# Side-chain edits in a minibinder against a bacterial plasmid stabilization protein

The starting design was a 79-residue minibinder that laid two helices against its target, a bacterial plasmid stabilization protein. All structures and binding outcomes described here were computed, and none was measured.

Target sequence: MVQLIFDPEALLEIREAVAFYEQSKPGLGKSFLTVIEKASLEISQHPLFWRQIKGKFRRYLILGFPYGIIYAVEKNTVYIAAIMHLKRKPGYWIARARNR

Starting design: MSEAEKLKILKKKTLKAAEPVGEVADYYTIMYYKLKAKLGPDHPKTKKAFKKAKAALKILKVFAKVEDIIEELIKEAEQ

Backbone model:
């Protein structure tokens, strides 16, 4: 079975986004979290279907929130490196995978 | 070539065929977010881009279901 592992900084990005959206509109933060959970499951089921963007990193683009899930695949593991707002410059997450 | 080997080739080709669909989905998703920021969520151009992004993602999810079926056939062939 494919193991799904989140970088601690990716978890912080999720928490920050959830708080931001919940503050914007009640329930929107929960919607964001649900979308992230569903996307993570889809990645774990089909880890090689999503676009390869740089080296071993792939990106799952979320439709509905301007975020991408940045991940890498290593044998039995999907490593979620970032929950990246699309206005951020790509590549800040490269160092995160170095510890894997 | 065994049945399992033929099916593994089909699985690999299915993944390869999905790559341009993923590129189209990325293209329309990025376009959607750019138009939303510039013109707002209710602008006809923004709505059209969203619809195209959603359609491309639907196609990609069909490829994922095809891969699931092929994987099940591989498991049966290897029993």
């Amino acid at each position: 079975m494919v193991q799904l592992i989140f970088d601690p900084e990716a978890l912080l990005e999720i928490r920050e986004a959830v708080a931001f959206y919940e503050q914007s509109k009640p329930g929107l933060g929960k919607s964001f979290l649900t979308v992230i959970e569903k996307a993570s499951l889809e990645i774990s089921q089909h880890p090689l279907f999503w676009r390869q963007i740089k080296g071993k990193f792939r990106r799952y683009l979320i439709l509905g929130f301007p975020y991408g899930i940045i991940y890498a695949v290593e044998k039995n593991t999907v490593y979620i490196a970032a929950i990246m707002h699309l206005k951020r410059k790509p590549g800040y997450w490269i160092a995160r995978a170095r510890n894997r | 070539m065994s049945e399992a080997e033929k099916l593994k080739i089909l699985k690999k080709k299915t993944l390869k065929a999905a790559e341009p669909v993923g590129e189209v989905a990325d293209y329309y998703t990025i376009m959607y977010y750019k138009l939303k920021a510039k013109l707002g969520p209710d602008h006809p151009k923004t709505k059209k881009a969203f619809k195209k992004a959603k359609a491309a993602l639907k196609i990609l999810k069909v490829f994922a279901k095809v891969e699931d079926i092929i994987e099940e056939l591989i498991k049966e062939a290897e029993q």

On binder helix 1, Leu15 and Ala18 lay against target Phe49, Asp26 formed salt bridges with target Arg51 and Arg59, and Thr29 and Ile30 rested on target Leu61. Further along, binder Tyr33 hydrogen-bonded to the backbone of the target loop running from Ile62 to Pro66.

On binder helix 2, Phe50, Ala53 and Leu57 gathered around target Leu63, while Leu60 and Phe63 met target Trp50 and Phe49, respectively. Binder Lys61 paired with target Glu42, and binder Glu67 and Asp68 both hydrogen-bonded to target His46.

Each candidate was made from the incumbent, the best design up to that point, and compared with it. All edits were to the binder.

## Tyr33Met + Leu60Trp

Tyr33Met + Leu60Trp was far inferior to the starting design by the score. Tyr33 had hydrogen-bonded to the backbone of target Ile62, Gly64 and Phe65, whereas methionine made only nonpolar contacts with that loop. Trp60 reached target Phe49 as well as Trp50, but the salt bridge from binder Lys61 was lost. The missing backbone bonds were a plausible cause, although the bulk of tryptophan could also have contributed.

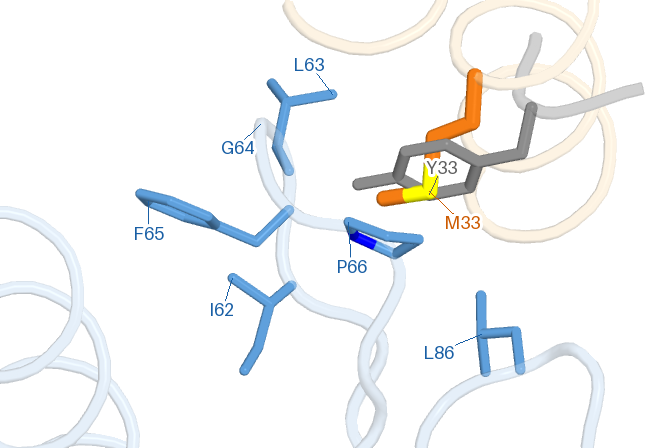
Tyr33Met beside target residues Ile62 to Pro66 and Leu86, with the old side chain in gray, the new one in orange and target residues in blue. These views use one predicted model apiece and draw its polar contacts as dashes; the discussion ignores those that don't recur across predictions.

## Glu67Met + Asp68Lys

Predicted affinity was lower with Glu67Met + Asp68Lys. Both acidic residues had hydrogen-bonded to target His46. Afterwards, Met67 only grazed target Phe49 and Lys68 scarcely reached the histidine. This part of helix 2 appeared to have given up its polar contacts without gaining close packing in return, and the starting design remained the incumbent.

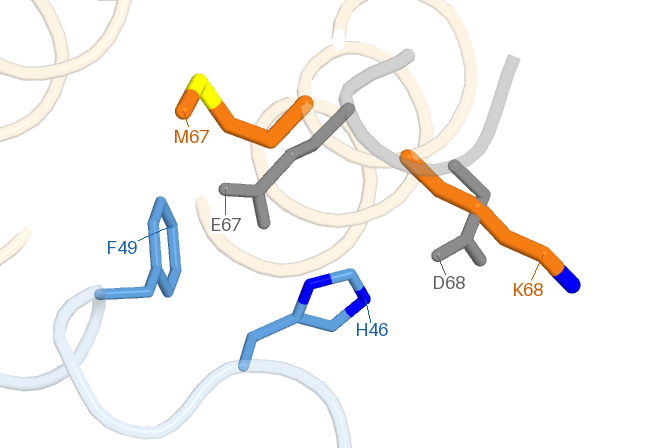
Glu67Met + Asp68Lys with target His46 and Phe49.

## Ala25Tyr

Ala25Tyr was predicted to improve binding greatly. Alanine at this helix 1 position had made no stable contact with the target. Tyrosine lay against target Leu61, a strand residue, and hydrogen-bonded to its backbone. Binder Leu57 shifted from target Leu63 to Trp50, and binder Tyr32 drew away from Leu63. The gain probably came from a side chain long enough to span the gap, offering both a ring for packing and a hydroxyl for bonding. This candidate became the incumbent.

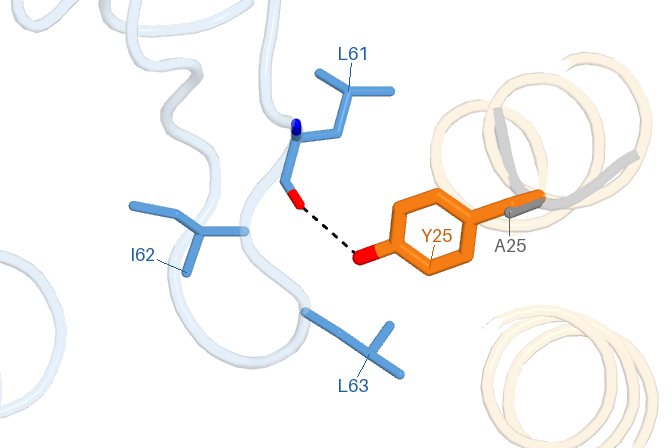
Ala25Tyr with target Leu61, Ile62 and Leu63.

## Ile30Tyr

Ile30Tyr was expected to hurt binding and was not kept. Isoleucine had touched only target Leu61, while tyrosine also reached target Leu86 and hydrogen-bonded to target Arg59. These added contacts did not explain the decline. One possibility was that the larger ring disturbed an arginine already paired with binder Asp26.

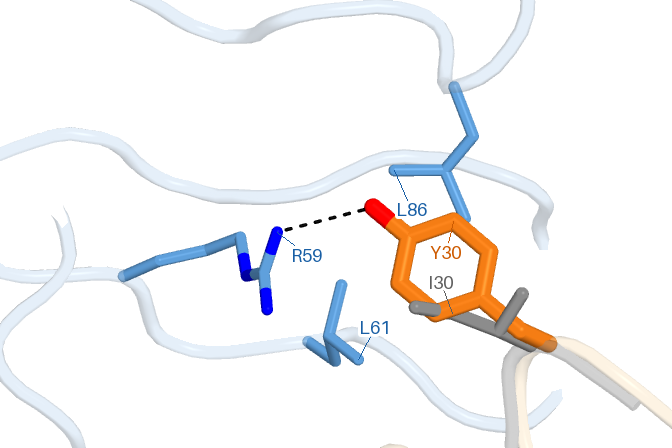
Ile30Tyr with target Arg59, Leu61 and Leu86.

## Asp26Tyr + Asp68His

The candidate carrying Asp26Tyr + Asp68His was inferior by the score. Tyr26 lay along target Arg51, Arg59 and Leu61 and bonded to the Arg59 backbone, but a neutral ring could not keep the salt bridges to those arginines. His68 stayed against target His46 without the former hydrogen bond. Lost charge pairing likely mattered, though the effects of the two edits could not be separated here.

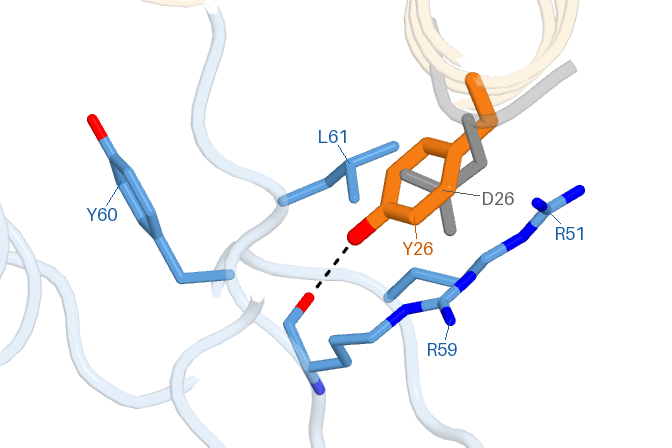
Asp26Tyr with target Arg51, Arg59, Tyr60 and Leu61.

## Asp26Trp

On its own, Asp26Trp was predicted to impair binding. Tryptophan covered target Arg51, Ile53, Arg59 and Leu61, and binder Glu23 took up a salt bridge with Arg51. Neither change made up for removing the aspartate. Together with the preceding candidate, this suggested that the positively charged patch was better served by a carboxylate than by aromatic surface.

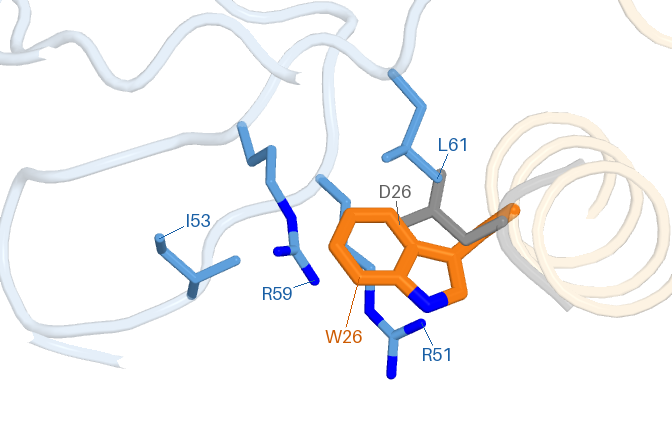
Asp26Trp with target Arg51, Ile53, Arg59 and Leu61.

## Lys54Arg

Lys54Arg left predicted affinity essentially unchanged. Both side chains at this helix 2 position only brushed target Leu63, so exchanging one long basic residue for another altered little at the interface. Like other neutral edits, it was not carried forward.

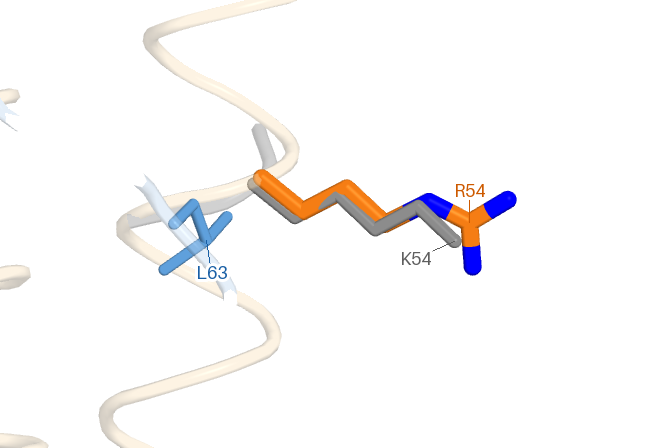
Lys54Arg with target Leu63.

## Leu15Met

By the score, Leu15Met was about level with the incumbent. Leucine on helix 1 had contacted target Leu48 and Phe49, and methionine retained only Phe49. Nonpolar contact with that ring appeared to be enough here.

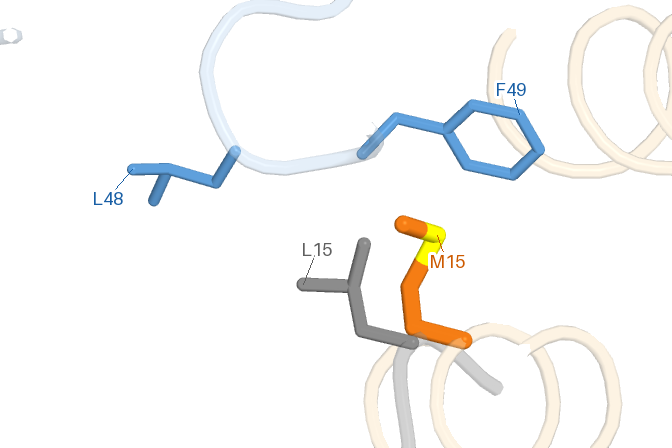
Leu15Met with target Leu48 and Phe49.

## Phe50Asp

Phe50Asp lowered predicted affinity. The phenylalanine on helix 2 had covered target Leu63, whereas aspartate found no lasting partner. Binder Ala53 also lost contact with that leucine, and new contacts to it from binder Tyr25 and Thr29 did not compensate. A short, charged side chain was presumably a poor cover for a hydrophobic loop residue, and aspartate also tends to destabilize helices.

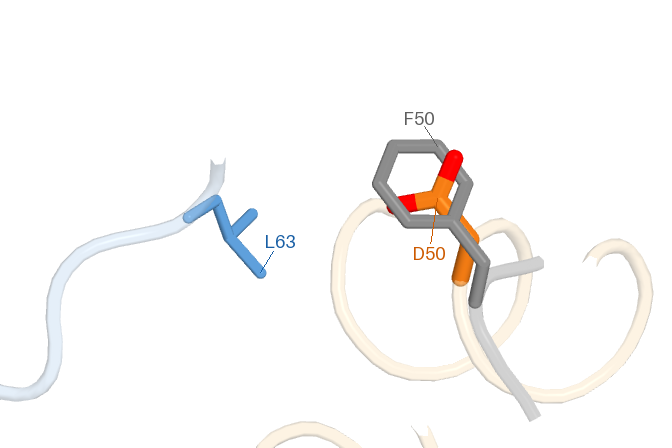
Phe50Asp with target Leu63.

## Glu67Asp

Glu67Asp was expected neither to help nor to hurt. In the incumbent, Glu67 rested against target His46. The shorter aspartate did likewise and also touched target Phe49, while binder Leu60 lost its contact with that ring. The length of the acidic side chain seemed to matter little.

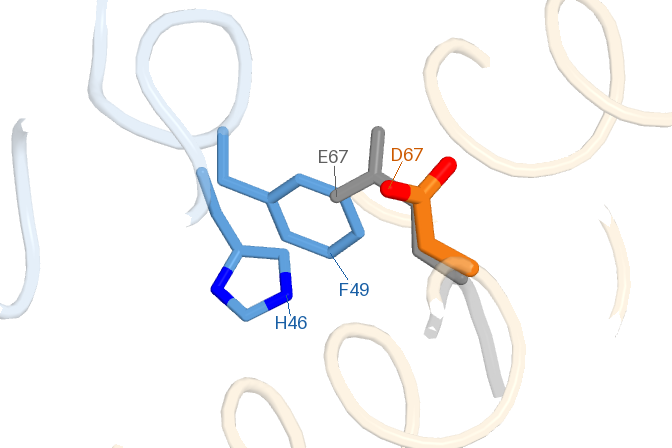
Glu67Asp with target His46 and Phe49.

## Lys54Glu

Reversing a charge with Lys54Glu had no appreciable effect on predicted binding. Glutamate, like lysine and arginine, made only glancing contact with target Leu63. Tolerance of either charge was consistent with a position at the rim of the interface.

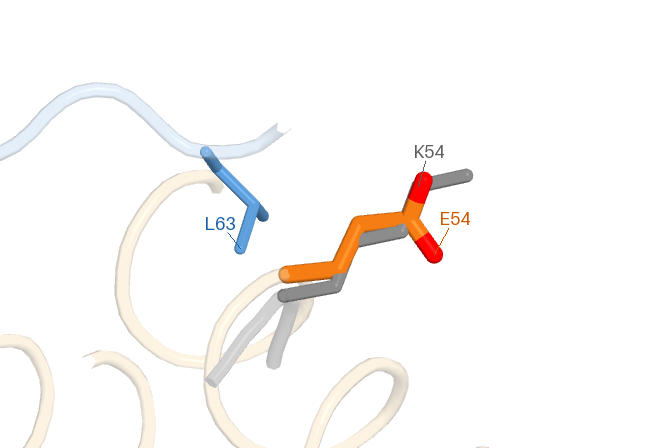
Lys54Glu with target Leu63.

## Met31Lys

Met31Lys was comparable to the incumbent by the score. Neither residue at this helix 1 position engaged the target in a sustained way, which probably explained why a switch from nonpolar to charged was tolerated.

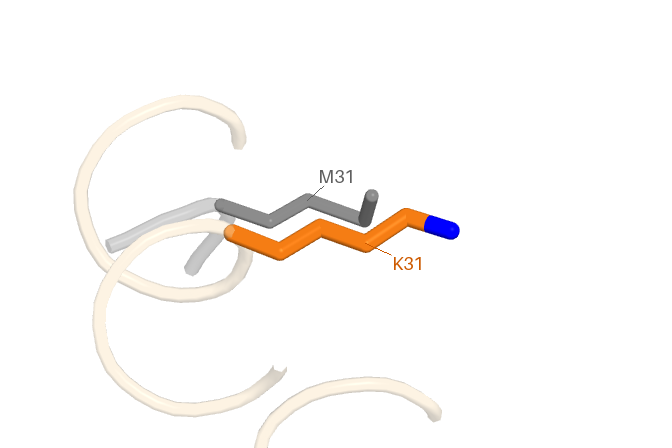
Met31Lys, with no target residue near enough to be drawn.

## Tyr25Ile + Glu67Ile

Predicted affinity was far lower for Tyr25Ile + Glu67Ile. Ile25 lost both the packing and the backbone hydrogen bond that tyrosine had made with target Leu61. Ile67 still touched target His46, but binder Ala18 and Ala64 parted from target Phe49 and His46, respectively. Given the large gain from Ala25Tyr alone, removing the tyrosine was the likelier cause, although Glu67Ile was never tested separately.

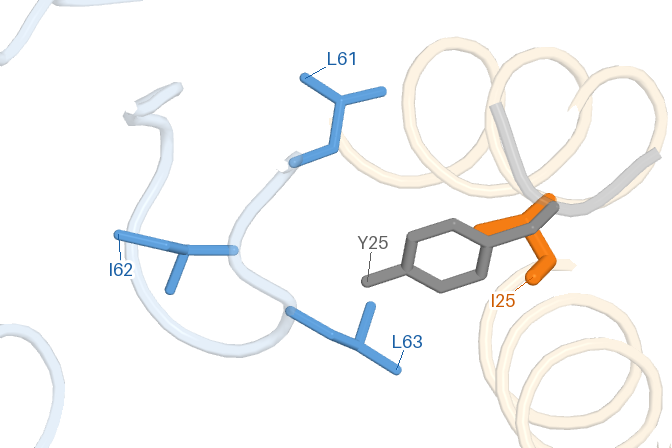
Tyr25Ile with target Leu61, Ile62 and Leu63.

## Tyr32Ser

Tyr32Ser was predicted to leave binding much as it was. In the incumbent, this helix 1 tyrosine only skimmed target Leu63, and serine made no stable contact. Nearby, binder Lys54 replaced Ala53 against that leucine, and binder Tyr33 settled onto target Gly64. The ring at position 32 seemed to have contributed little.

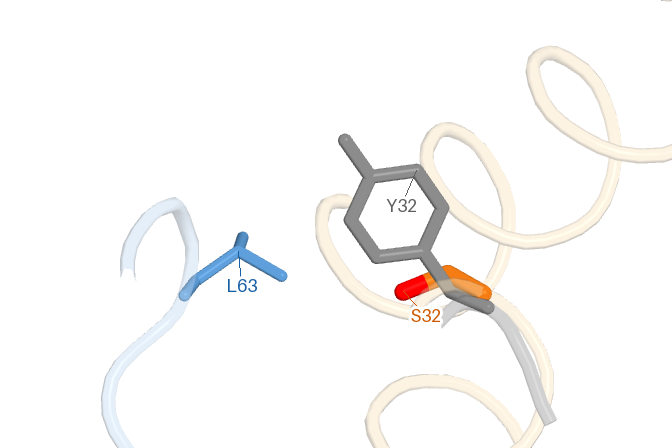
Tyr32Ser with target Leu63.

## Tyr33His + Lys61Arg

Tyr33His + Lys61Arg was superior by the score. His33 hydrogen-bonded to the backbone of target Ile62, Leu63 and Phe65, exchanging the Gly64 bond for one to Leu63, and kept the contacts with target Phe65, Pro66 and Leu86. Binder Lys61 had been only marginally in touch with target Glu42 in the incumbent, whereas Arg61 formed a salt bridge with it. A compact polar ring may have suited the loop, or arginine may have reached the acid more readily, but neither edit was isolated. Both joined Ala25Tyr in the new incumbent.

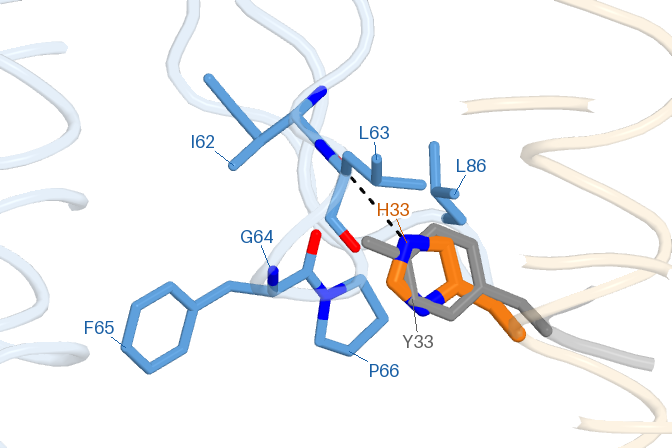
Tyr33His with target residues Ile62 to Pro66 and Leu86.

## Leu57Tyr

With Leu57Tyr, predicted affinity stayed about the same. Tyrosine preserved the leucine's contact with target Trp50 and added a hydrogen bond to target Glu42, but binder Arg61 lost its salt bridge to that glutamate. One polar interaction had apparently been traded for another.

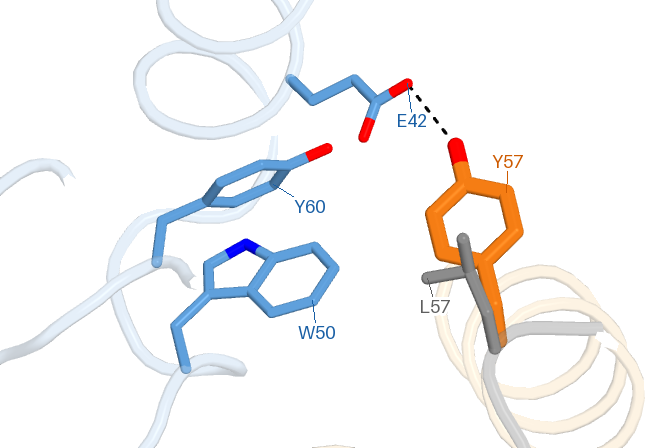
Leu57Tyr with target Glu42, Trp50 and Tyr60.

## Leu60Gln

Leu60Gln made little difference by the score. Leucine had lain against target Phe49 and Trp50. Glutamine kept the Trp50 contact and hydrogen-bonded to the Phe49 backbone, while binder Tyr25 also came to touch Trp50. These gains may have offset the reduced nonpolar contact.

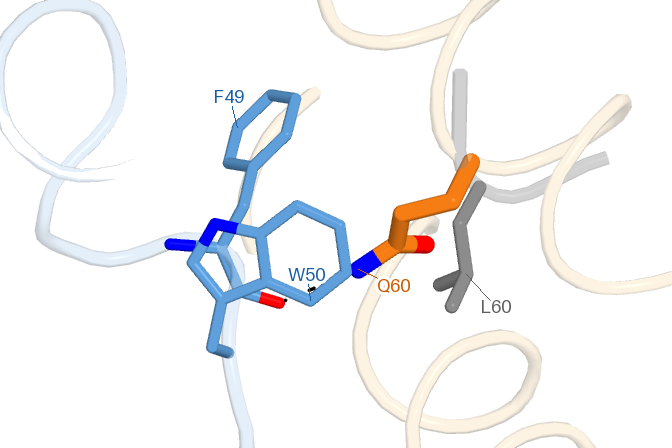
Leu60Gln with target Phe49 and Trp50.

## His33Met + Leu60Tyr

His33Met + Leu60Tyr was predicted to impair binding severely. Methionine still touched target Pro66 and Leu86 but made none of the histidine's bonds to the loop backbone. Tyr60 retained contact with target Phe49 and Trp50 and added a bond to the Phe49 backbone. As in the first candidate, the lost loop bonds were the most evident explanation. Both candidates also placed a large aromatic residue at binder position 60, however, so crowding there could not be excluded.

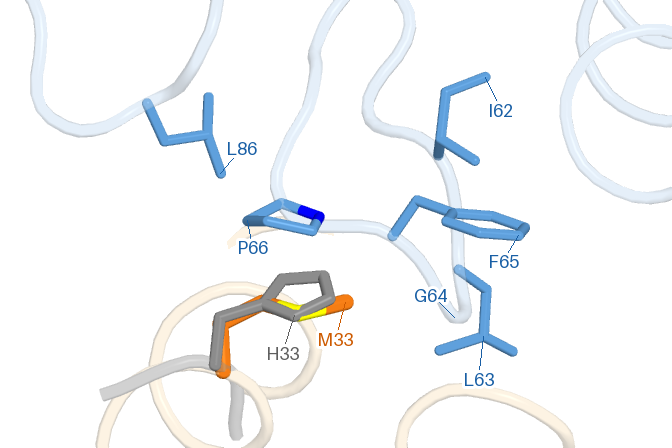
His33Met with target residues Ile62 to Pro66 and Leu86.

## Glu67Leu

Predicted affinity was higher with Glu67Leu, and the edit was retained. Glutamate had hydrogen-bonded to target His46, whereas leucine nestled against both His46 and Phe49. The histidine gained a hydrogen bond with the backbone of binder Ala64, which gave up its packing contacts, and binder Tyr25 added a bond to the target Leu63 backbone. Leucine probably supplied nonpolar cover for both rings without leaving the histidine short of polar partners. Methionine and isoleucine, each tried only alongside another edit, had not achieved that fit.

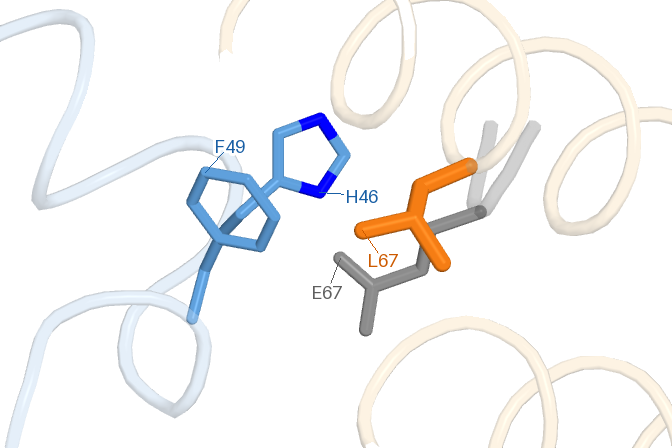
Glu67Leu with target His46 and Phe49.

## Ala25Tyr + Tyr33His + Lys61Arg + Glu67Leu

The best design overall carried Ala25Tyr + Tyr33His + Lys61Arg + Glu67Leu. It was far superior to the starting design by the score, and its interface was predicted with confidence.

Final design: MSEAEKLKILKKKTLKAAEPVGEVYDYYTIMYHKLKAKLGPDHPKTKKAFKKAKAALKILRVFAKVLDIIEELIKEAEQ

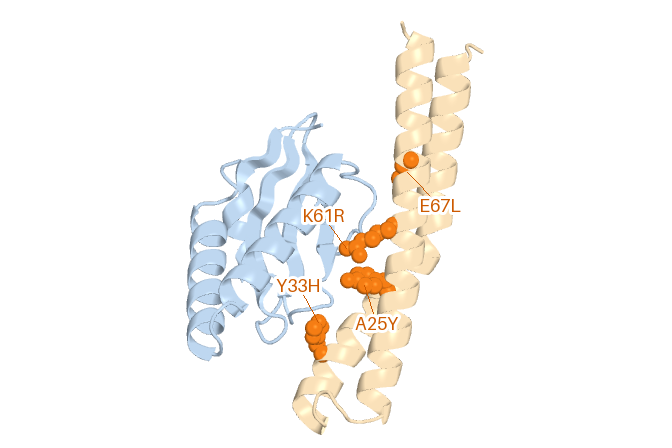
The whole final complex, with the target in pale blue, the binder in pale orange and side chains that differ from the start as orange spheres.

## What the predictions favored for this target

On binder helix 1, the predictions favored side chains that both packed against the target and bonded to its backbone. Tyrosine at position 25, against target Leu61, gave the clearest single gain. Position 33 appeared to need a ring capable of hydrogen bonding, such as histidine or tyrosine, against the target loop from Ile62 to Pro66. Between them, aspartate at 26 suited target Arg51 and Arg59, and isoleucine was preferred to tyrosine at 30.

On binder helix 2, they favored nonpolar cover, with phenylalanine at 50 over target Leu63 and leucine at 67 over target His46 and Phe49. Arginine at 61, facing target Glu42, and aspartate at 68, facing target His46, were supported only by paired edits. Binder positions 15, 31, 32, 54 and 57 tolerated the substitutions tried, and position 60 accepted glutamine.

The predictions argued against replacing binder Asp26 or Ile30 with an aromatic residue, putting aspartate at 50, leaving position 25 too short to reach the target, or combining methionine at 33 with a large aromatic at 60. Extra contact alone did not reliably raise predicted affinity, particularly when it came at the cost of salt bridges or bonds to the target backbone.